Antibody Fv edits against an IS200-like transposase domain

The target is a transposase IS200-like domain-containing protein from the DPANN group, or possibly one domain of it. Its site is a mostly helical surface mixing charged and nonpolar side chains.

Target sequence: MVSMSFEEIKTDARYNWQHVYFVSKKRRRVFLKEKTRAACKAAFEDAAQRFGFEIRELGFGGDYTHVHIMLNVPSRFSMQQTIQIFKSHSASKIFELIPNFLKMYPDREFWSGWRYYGSVGPMTEQVVKEYIRRQDVSQKKLPEFT

Starting Fv: VH: DVQLQESGPSLVKPSQTLSLTCSVTGDSVTSSDWSWIRKFPGNRLEYMGYVYKGGFTSYNPSLKSRISITRDTSKNQYYLDLNSVTTEDTATYYCANRSGNYWGQGTLVTVSA VL: DIVLTQSPATLSVTPGNSVSLSCRASQSLIGALHWYQQKSHESPRLLIKAASTRASGIPSRFSGSGSGTDFTLSINSVETEDFGMYFCQQAYSTNYTFGGGTKLEIK

Computed backbone of the complex, before any changes:
């Protein structure tokens, strides 16, 4: 097992840390249920592994409508590609894992059109965890990026 | 160091259930995602399915009515059950982690009357 | 299902020469493709993940490229231990599929 501290990661030019988050379609409180949180976590971790991203931290908003992730984004991907990969592949996986969501979202759209990302400066692992957690609580309306 | 070892019968009759065990050492069966893959005669590989560390499964659609992948945390093992086998299920079966870094040695299972 | 077509089916090479193996997908994978090696009587061995990232412990003579439908595994200066089967596997969908393989054999 090879482990890097956040300090080691931030001094390595290969790392590009971004904070990204997604809101459920119609801002439904889908993350109230543990099963849904587990499926969403599995879906994002699955997409990250398949496309070569690294997730440092993942959390859910206190209003149960958001997921937040801290990503290392490889230089071969734009942020638009990154957001689209995570949105489309996590939604597909969530519907596979919990087919009953097709009753709530019959058009197979799990995520709203809202998307958000911002570069994260050098941080320790503990600071990264708290940053994600505080973003969940403090963000009631998010800017749209296109 | 992570190690995987398949075990189970080498001969199964048609219409029976093929049941295999993967014993995991060096990692907890609940800390990673685990897969079953098979290689048919003629060197064709098929990804059968996997179980996520959180317990959800994903199955190859062609096997979905017949396949089950389960875990036993007390024994640190995970399992393949493939129902209603035919001679077309004759293959070498591998357990592996989902990222593909660790593989068992494989076990040949022959389905014949 | 996403179909992966590997070519050539068999590639004969003299040790020391360089080769390239092709994997073509029926749709864009956006780089979600892995390469495996399987020698006789051995389990598959991960070589390249996500099109271009070498797996841990894989010699630098192995490299991968491609990001859409056309992917290449390159072996610079083939060594005698490199002979065997090579498979690509897509990870774009969660129904993972393999290519049919390329046999790398001594010329």
């Amino acid at each position: 097992m090879v482990s890097m501290s956040f300090e080691e990661i931030k001094t390595d030019a290969r790392y590009n840390w971004q904070h990204v988050y997604f809101v459920s379609k119609k801002r439904r409180r889908v993350f109230l249920k543990e099963k849904t949180r587990a499926a969403c976590k599995a879906a994002f971790e699955d997409a990250a592994q398949r496309f070569g991203f690294e997730i440092r931290e993942l959390g859910f908003g206190g209003d149960y409508t958001h997921v937040h992730i801290m990503l290392n984004v490889p230089s071969r991907f734009s942020m638009q590609q990154t957001i689209q990969i995570f949105k489309s592949h996590s939604a597909s996986k969530i519907f596979e894992l919990i087919p009953n969501f097709l009753k709530m979202y019959p058009d197979r759209e799990f995520w709203s059109g809202w998307r958000y990302y911002g570069s994260v400066g050098p941080m320790t692992e503990q600071v990264v965890k708290e940053y994600i957690r505080r973003q969940d609580v403090s963000q009631k309306k998010l800017p749209e990026f296109t | 160091d992570v190690q995987l070892q398949e075990s189970g019968p080498s001969l199964v009759k048609p219409s029976q259930t093929l049941s295999l065990t993967c014993s995991v050492t060096g990692d907890s069966v609940t800390s990673s995602d685990w897969s079953w893959i098979r290689k048919f005669p003629g060197n064709r590989l098929e990804y059968m399915g996997y179980v996520y560390k959180g317990g959800f499964t994903s199955y190859n659609p062609s096997l979905k009515s017949r396949i089950s992948i389960t875990r036993d945390t007390s024994k640190n093992q995970y399992y393949l059950d493939l129902n209603s086998v035919t001679t077309e299920d004759t293959a070498t079966y591998y357990c592996a982690n989902r990222s593909g870094n660790y593989w068992g040695q494989g076990t040949l299972v022959t389905v014949s009357a | 299902d996403i179909v992966l077509t590997q070519s050539p089916a068999t590639l004969s090479v003299t040790p020391g020469n360089s080769v390239s193996l092709s994997c073509r997908a029926s749709q864009s994978l956006i780089g979600a493709l892995h390469w495996y090696q399987q020698k006789s009587h051995e389990s598959p061995r991960l070589l390249i993940k996500a099109a271009s990232t070498r797996a841990s412990g894989i010699p630098s003579r192995f490299s991968g490229s491609g990001s859409g439908t056309d992917f290449t595994l390159s072996i610079n200066s083939v060594e005698t231990e490199d002979f065997g089967m090579y498979f690509c596997q897509q990870a774009y969908s969660t129904n993972y599929t393999f290519g049919g393989g390329t046999k790398l054999e001594i010329k």

Numbering is sequential along each chain. All structures and binding outcomes are computed, not measured.

At the start, heavy-chain Y52 hydrogen-bonds to target D46 and K93, while heavy-chain K53 and R98 form salt bridges with target E45 and D46, respectively. The light chain gathers around target R50 and F51.

The first candidate carries heavy-chain K53R and light-chain T94H, and is predicted to underperform the starting design. The original lysine pairs with target E45, and the threonine rests against target K93. With both enlarged, the Fv cannot be placed reliably, so the cause is unclear. The start remains the working design.

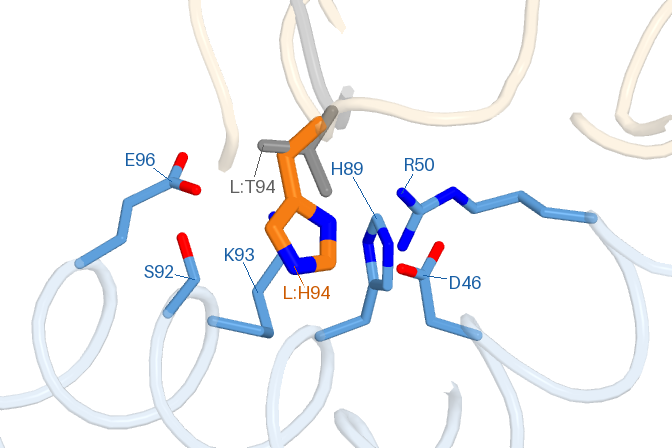
Light-chain T94H near target R50, K93 and E96, with the old side chain gray, the new one orange and target residues blue. Here and below, any dashes link polar atoms that lie close in one sampled model; the discussion ignores those that don't recur across predictions.

Light-chain S52P, compared with the working design, gives better predicted binding. In CDR-L2, serine only grazes target R76, whereas proline packs against it, plausibly through its nonpolar ring. Heavy-chain Y50 also gains a hydrogen bond to target K93. The edit is kept.

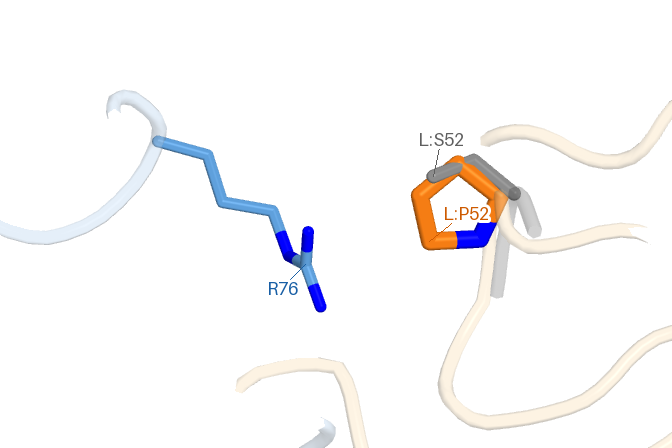
Light-chain S52P beside target R76.

Heavy-chain K53Y with light-chain A32S renders predicted binding far weaker. No dependable pose emerges. Tyrosine cannot keep the salt bridge to target E45, and serine adds polarity where alanine meets target F51; either could be costly. Both are dropped.

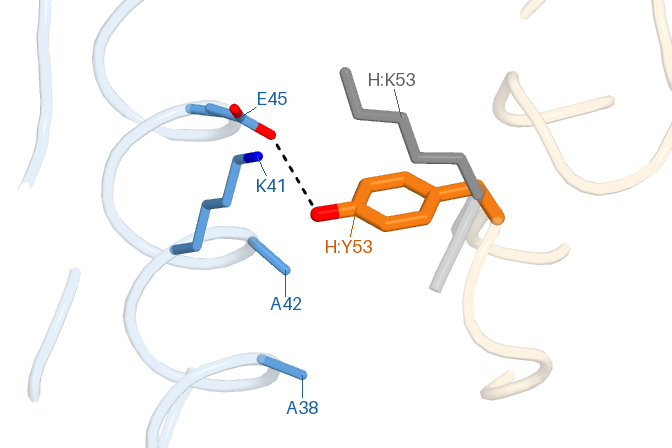
Heavy-chain K53Y near target K41, A42 and E45.

Against the target, the heavy-chain Y59H form is expected to perform on a par with the working design. Tyrosine only brushes target E96 and histidine makes no lasting contact, suggesting a peripheral position. Tyrosine stays.

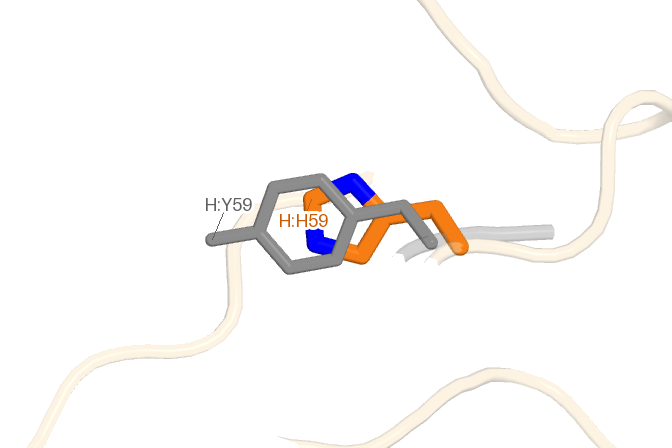
Heavy-chain Y59H, with no target residue close enough to draw.

The next candidate carries heavy-chain S99T and light-chain S93N, and roughly matches the working design in predicted binding. Threonine sits more firmly on target Q49, while asparagine, like serine, hardly reaches target R50. Heavy-chain Y50 loses its hydrogen bond to target K93, perhaps offsetting the added packing. Neither edit is kept.

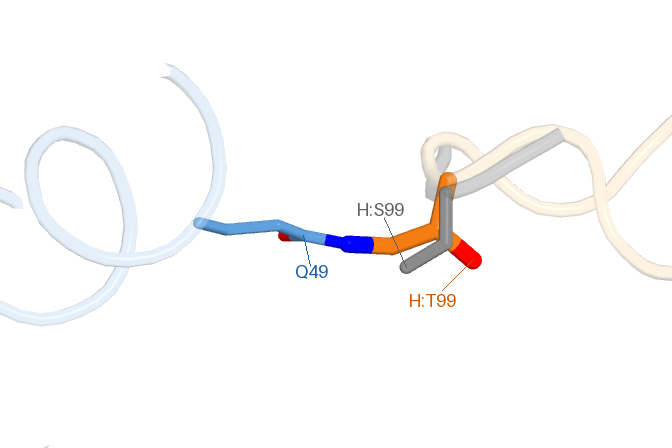
Heavy-chain S99T beside target Q49.

Heavy-chain F56H, set against the working design, is computed to bind far worse. Phenylalanine covers target K35, A38, A39 and L97, while the histidine form has no reliable placement. A smaller, more polar ring probably suits this largely nonpolar patch poorly. Phenylalanine stays.

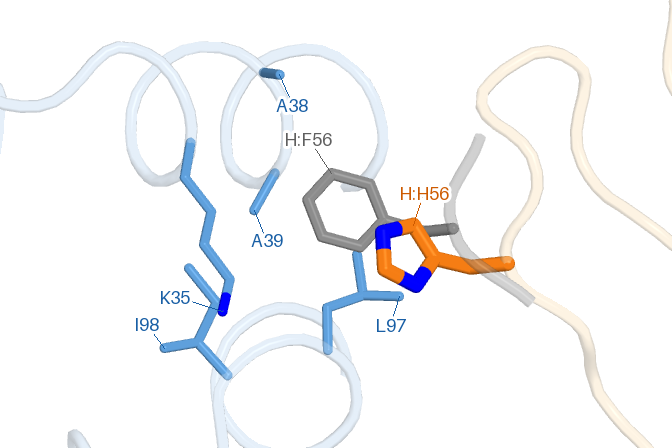
Heavy-chain F56H among target K35, A38, A39 and L97.

Heavy-chain K53R with light-chain L29K makes the Fv a much weaker predicted binder, and both are discarded. Its pose is uncertain. Arginine keeps the charge facing target E45 but changes its geometry, and lysine puts a charge where leucine skims target F51. Both candidates containing heavy-chain K53R fare poorly, but neither isolates it.

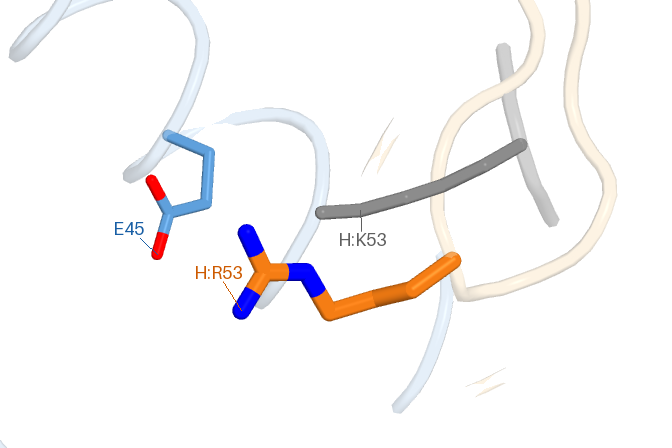
Heavy-chain K53R beside target E45.

The light-chain A32Y form is predicted to perform far worse than the working design. Alanine's methyl group lies against target F51, and the tyrosine form yields no trustworthy pose. There may be too little room for a ring at this CDR-L1 position. Alanine stays.

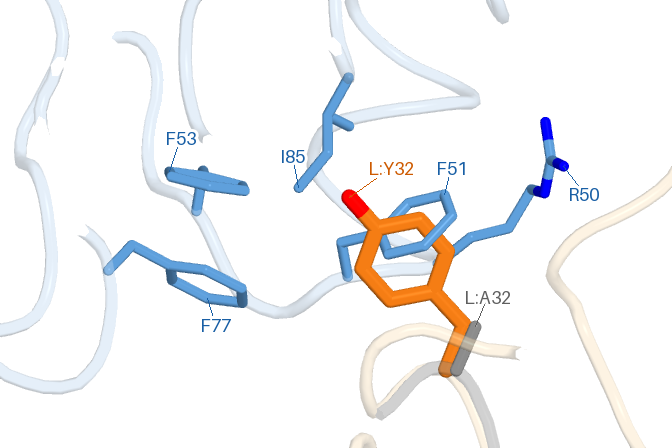
Light-chain A32Y near target R50, F51 and F77.

The candidate carrying light-chain T94N and Y96F far outperforms the working design in modelled binding. Threonine lies against target K93 and hydrogen-bonds to target E96; asparagine, whose amide both donates and accepts, bonds to target R50, S92 and E96. Phenylalanine preserves tyrosine's packing on target R50, and light-chain S93 gains a backbone hydrogen bond to that arginine. The richer network may explain the gain, though neither edit is tested alone. Both are kept.

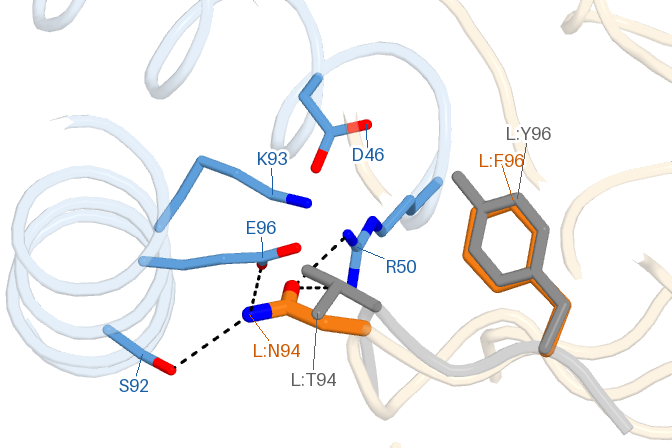
Light-chain T94N and Y96F near target R50, S92, K93 and E96.

Heavy-chain F56Y plus Y59E, compared with the working design, gives worse predicted binding. The new tyrosine hydrogen-bonds to the backbone of target K35 but loses phenylalanine's packing on target A38. Glutamate, like the tyrosine it replaces, only grazes target E96, yet brings like charges near each other. Altered packing or repulsion could be responsible. Both are dropped.

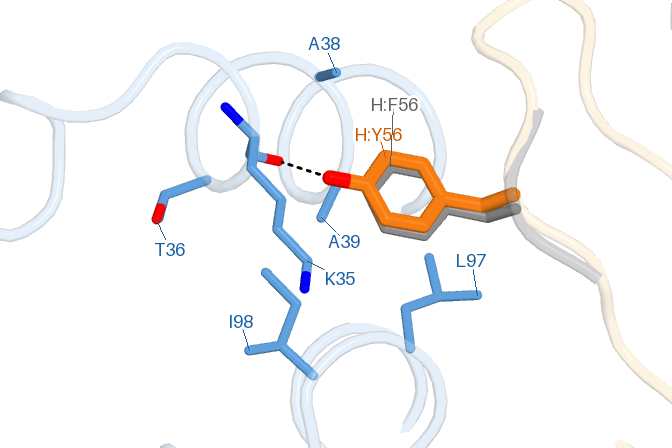
Heavy-chain F56Y among target K35, A38, A39 and L97.

Light-chain A50Y renders expected binding far weaker. Alanine contacts target F51, whereas tyrosine spreads across target Q49 through G52 and hydrogen-bonds to that glutamine's backbone. Heavy-chain contacts shift too: new ones form with target A42, D46 and Q49, but heavy-chain K53 loses its salt bridge to target E45, and heavy-chain Y52 and F56 lose target L97 and K35, respectively. The bulky ring may push the Fv out of a better arrangement. Alanine stays.

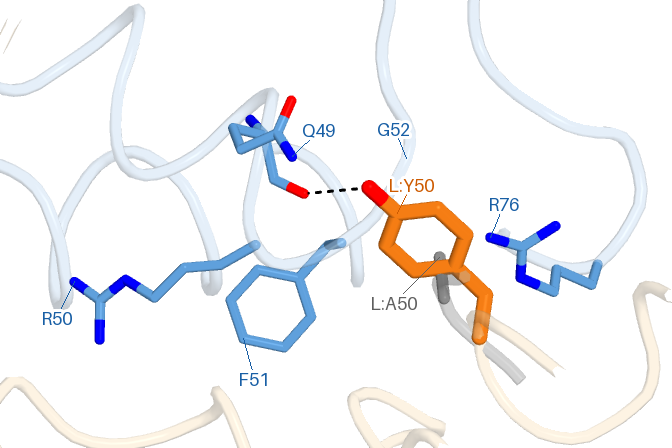
Light-chain A50Y near target Q49, R50, F51 and G52.

Against the target, the form with light-chain A32E and S93D is predicted to perform far worse than the working design. Alanine packs against target F51, and the serine's backbone bonds to target R50. The acidic pair gives no credible pose, possibly because glutamate crowds a charge against the target's aromatic ring. Neither is kept.

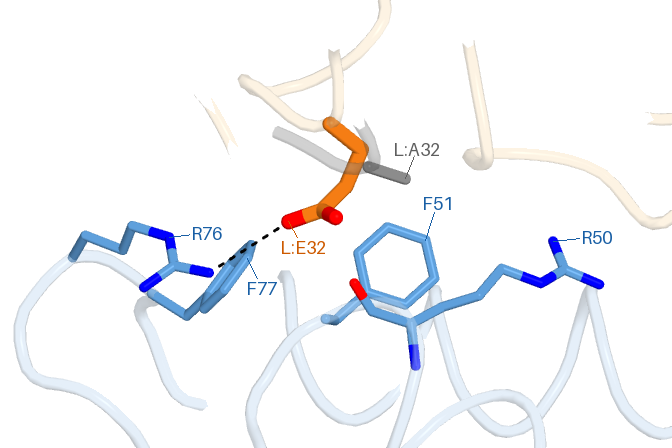
Light-chain A32E near target R50, F51 and R76.

Another candidate carries heavy-chain Y52K and light-chain N94F, and falls far short of the working design in computed binding. The edits remove a tyrosine bonded to target D46 and K93 and an amide bonded to target R50, S92 and E96. New contacts cannot be assigned reliably, but losing either network could matter. Both edits are discarded.

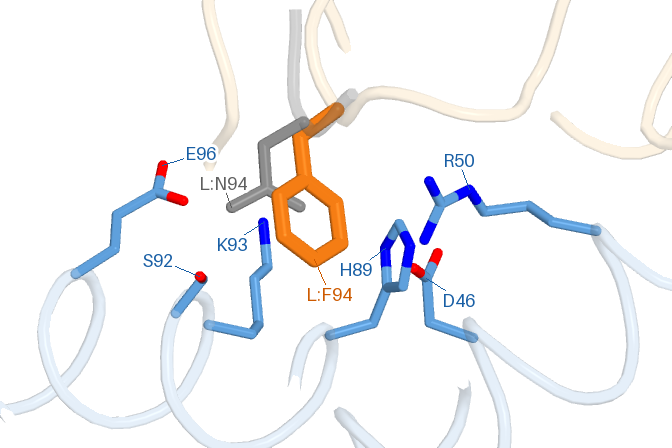
Light-chain N94F near target R50, S92, K93 and E96.

Heavy-chain S99L plus light-chain Y92F, set against the working design, is predicted to bind better. Leucine, like serine, rests on target Q49. Phenylalanine retains tyrosine's packing on target F51 and H89 and its backbone hydrogen bonds to target R50 and H89, so the hydroxyl appears dispensable. These unchanged contacts do not explain the gain. Both edits are kept.

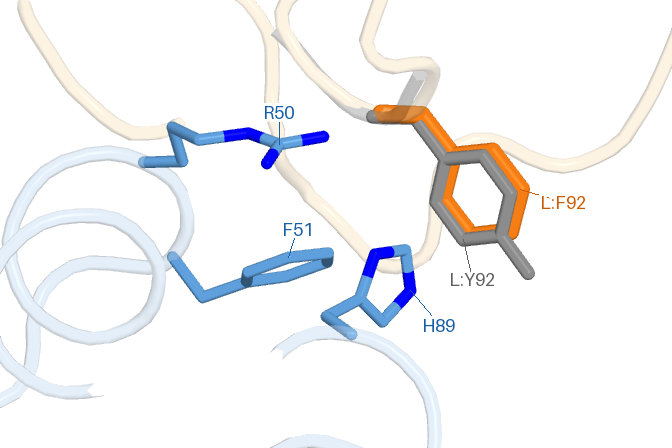
Light-chain Y92F beside target R50, F51 and H89.

Heavy-chain G54A makes the Fv a stronger predicted binder. Glycine has no consistent target contact, while alanine just reaches target A38. The methyl group may add a little packing or steady CDR-H2, though so faint a contact leaves the reason open. The edit is kept.

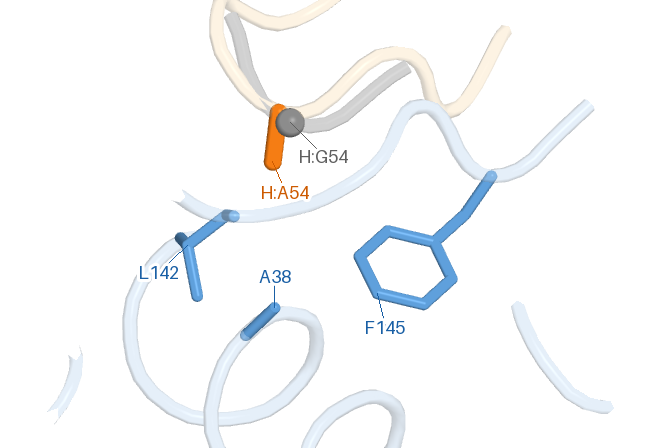
Heavy-chain G54A near target A38, L142 and F145.

The best design overall carries heavy-chain G54A and S99L with light-chain S52P, Y92F, T94N and Y96F. It is predicted to bind far better than the start, with a confidently modelled interface.

Final Fv: VH: DVQLQESGPSLVKPSQTLSLTCSVTGDSVTSSDWSWIRKFPGNRLEYMGYVYKAGFTSYNPSLKSRISITRDTSKNQYYLDLNSVTTEDTATYYCANRLGNYWGQGTLVTVSA VL: DIVLTQSPATLSVTPGNSVSLSCRASQSLIGALHWYQQKSHESPRLLIKAAPTRASGIPSRFSGSGSGTDFTLSINSVETEDFGMYFCQQAFSNNFTFGGGTKLEIK

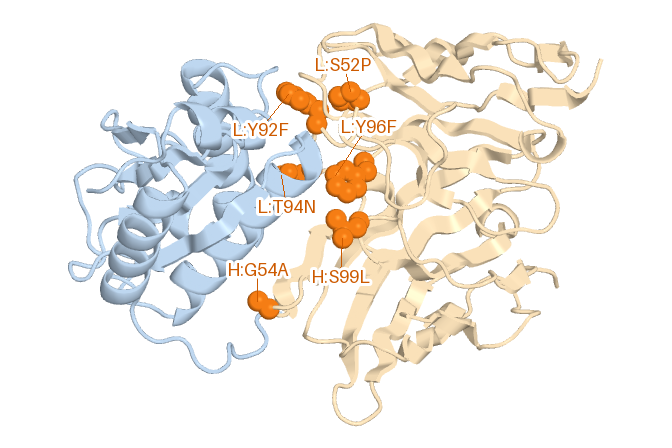
The final complex, with the target pale blue, the binder pale orange and side chains that differ from the start as orange spheres.

On the heavy chain, the predictions favor a nonpolar ring at position 56 over target A38, A39 and L97, and hydrogen-bonding tyrosines at 50 and 52 facing target K93. The best design also retains positive charges at heavy-chain 53 and 98 opposite target E45 and D46, with alanine at heavy-chain 54 and leucine at 99.

On the light chain, they favor alanines at 32 and 50 against target F51 and proline at 52 against target R76. Paired edits support phenylalanines at light-chain 92 and 96 around target R50, and an amide at light-chain 94 linking target R50, S92 and E96. The predictions argue against enlarging the two alanines, making heavy-chain 56 more polar, or gaining local contacts at the expense of established salt bridges and packing.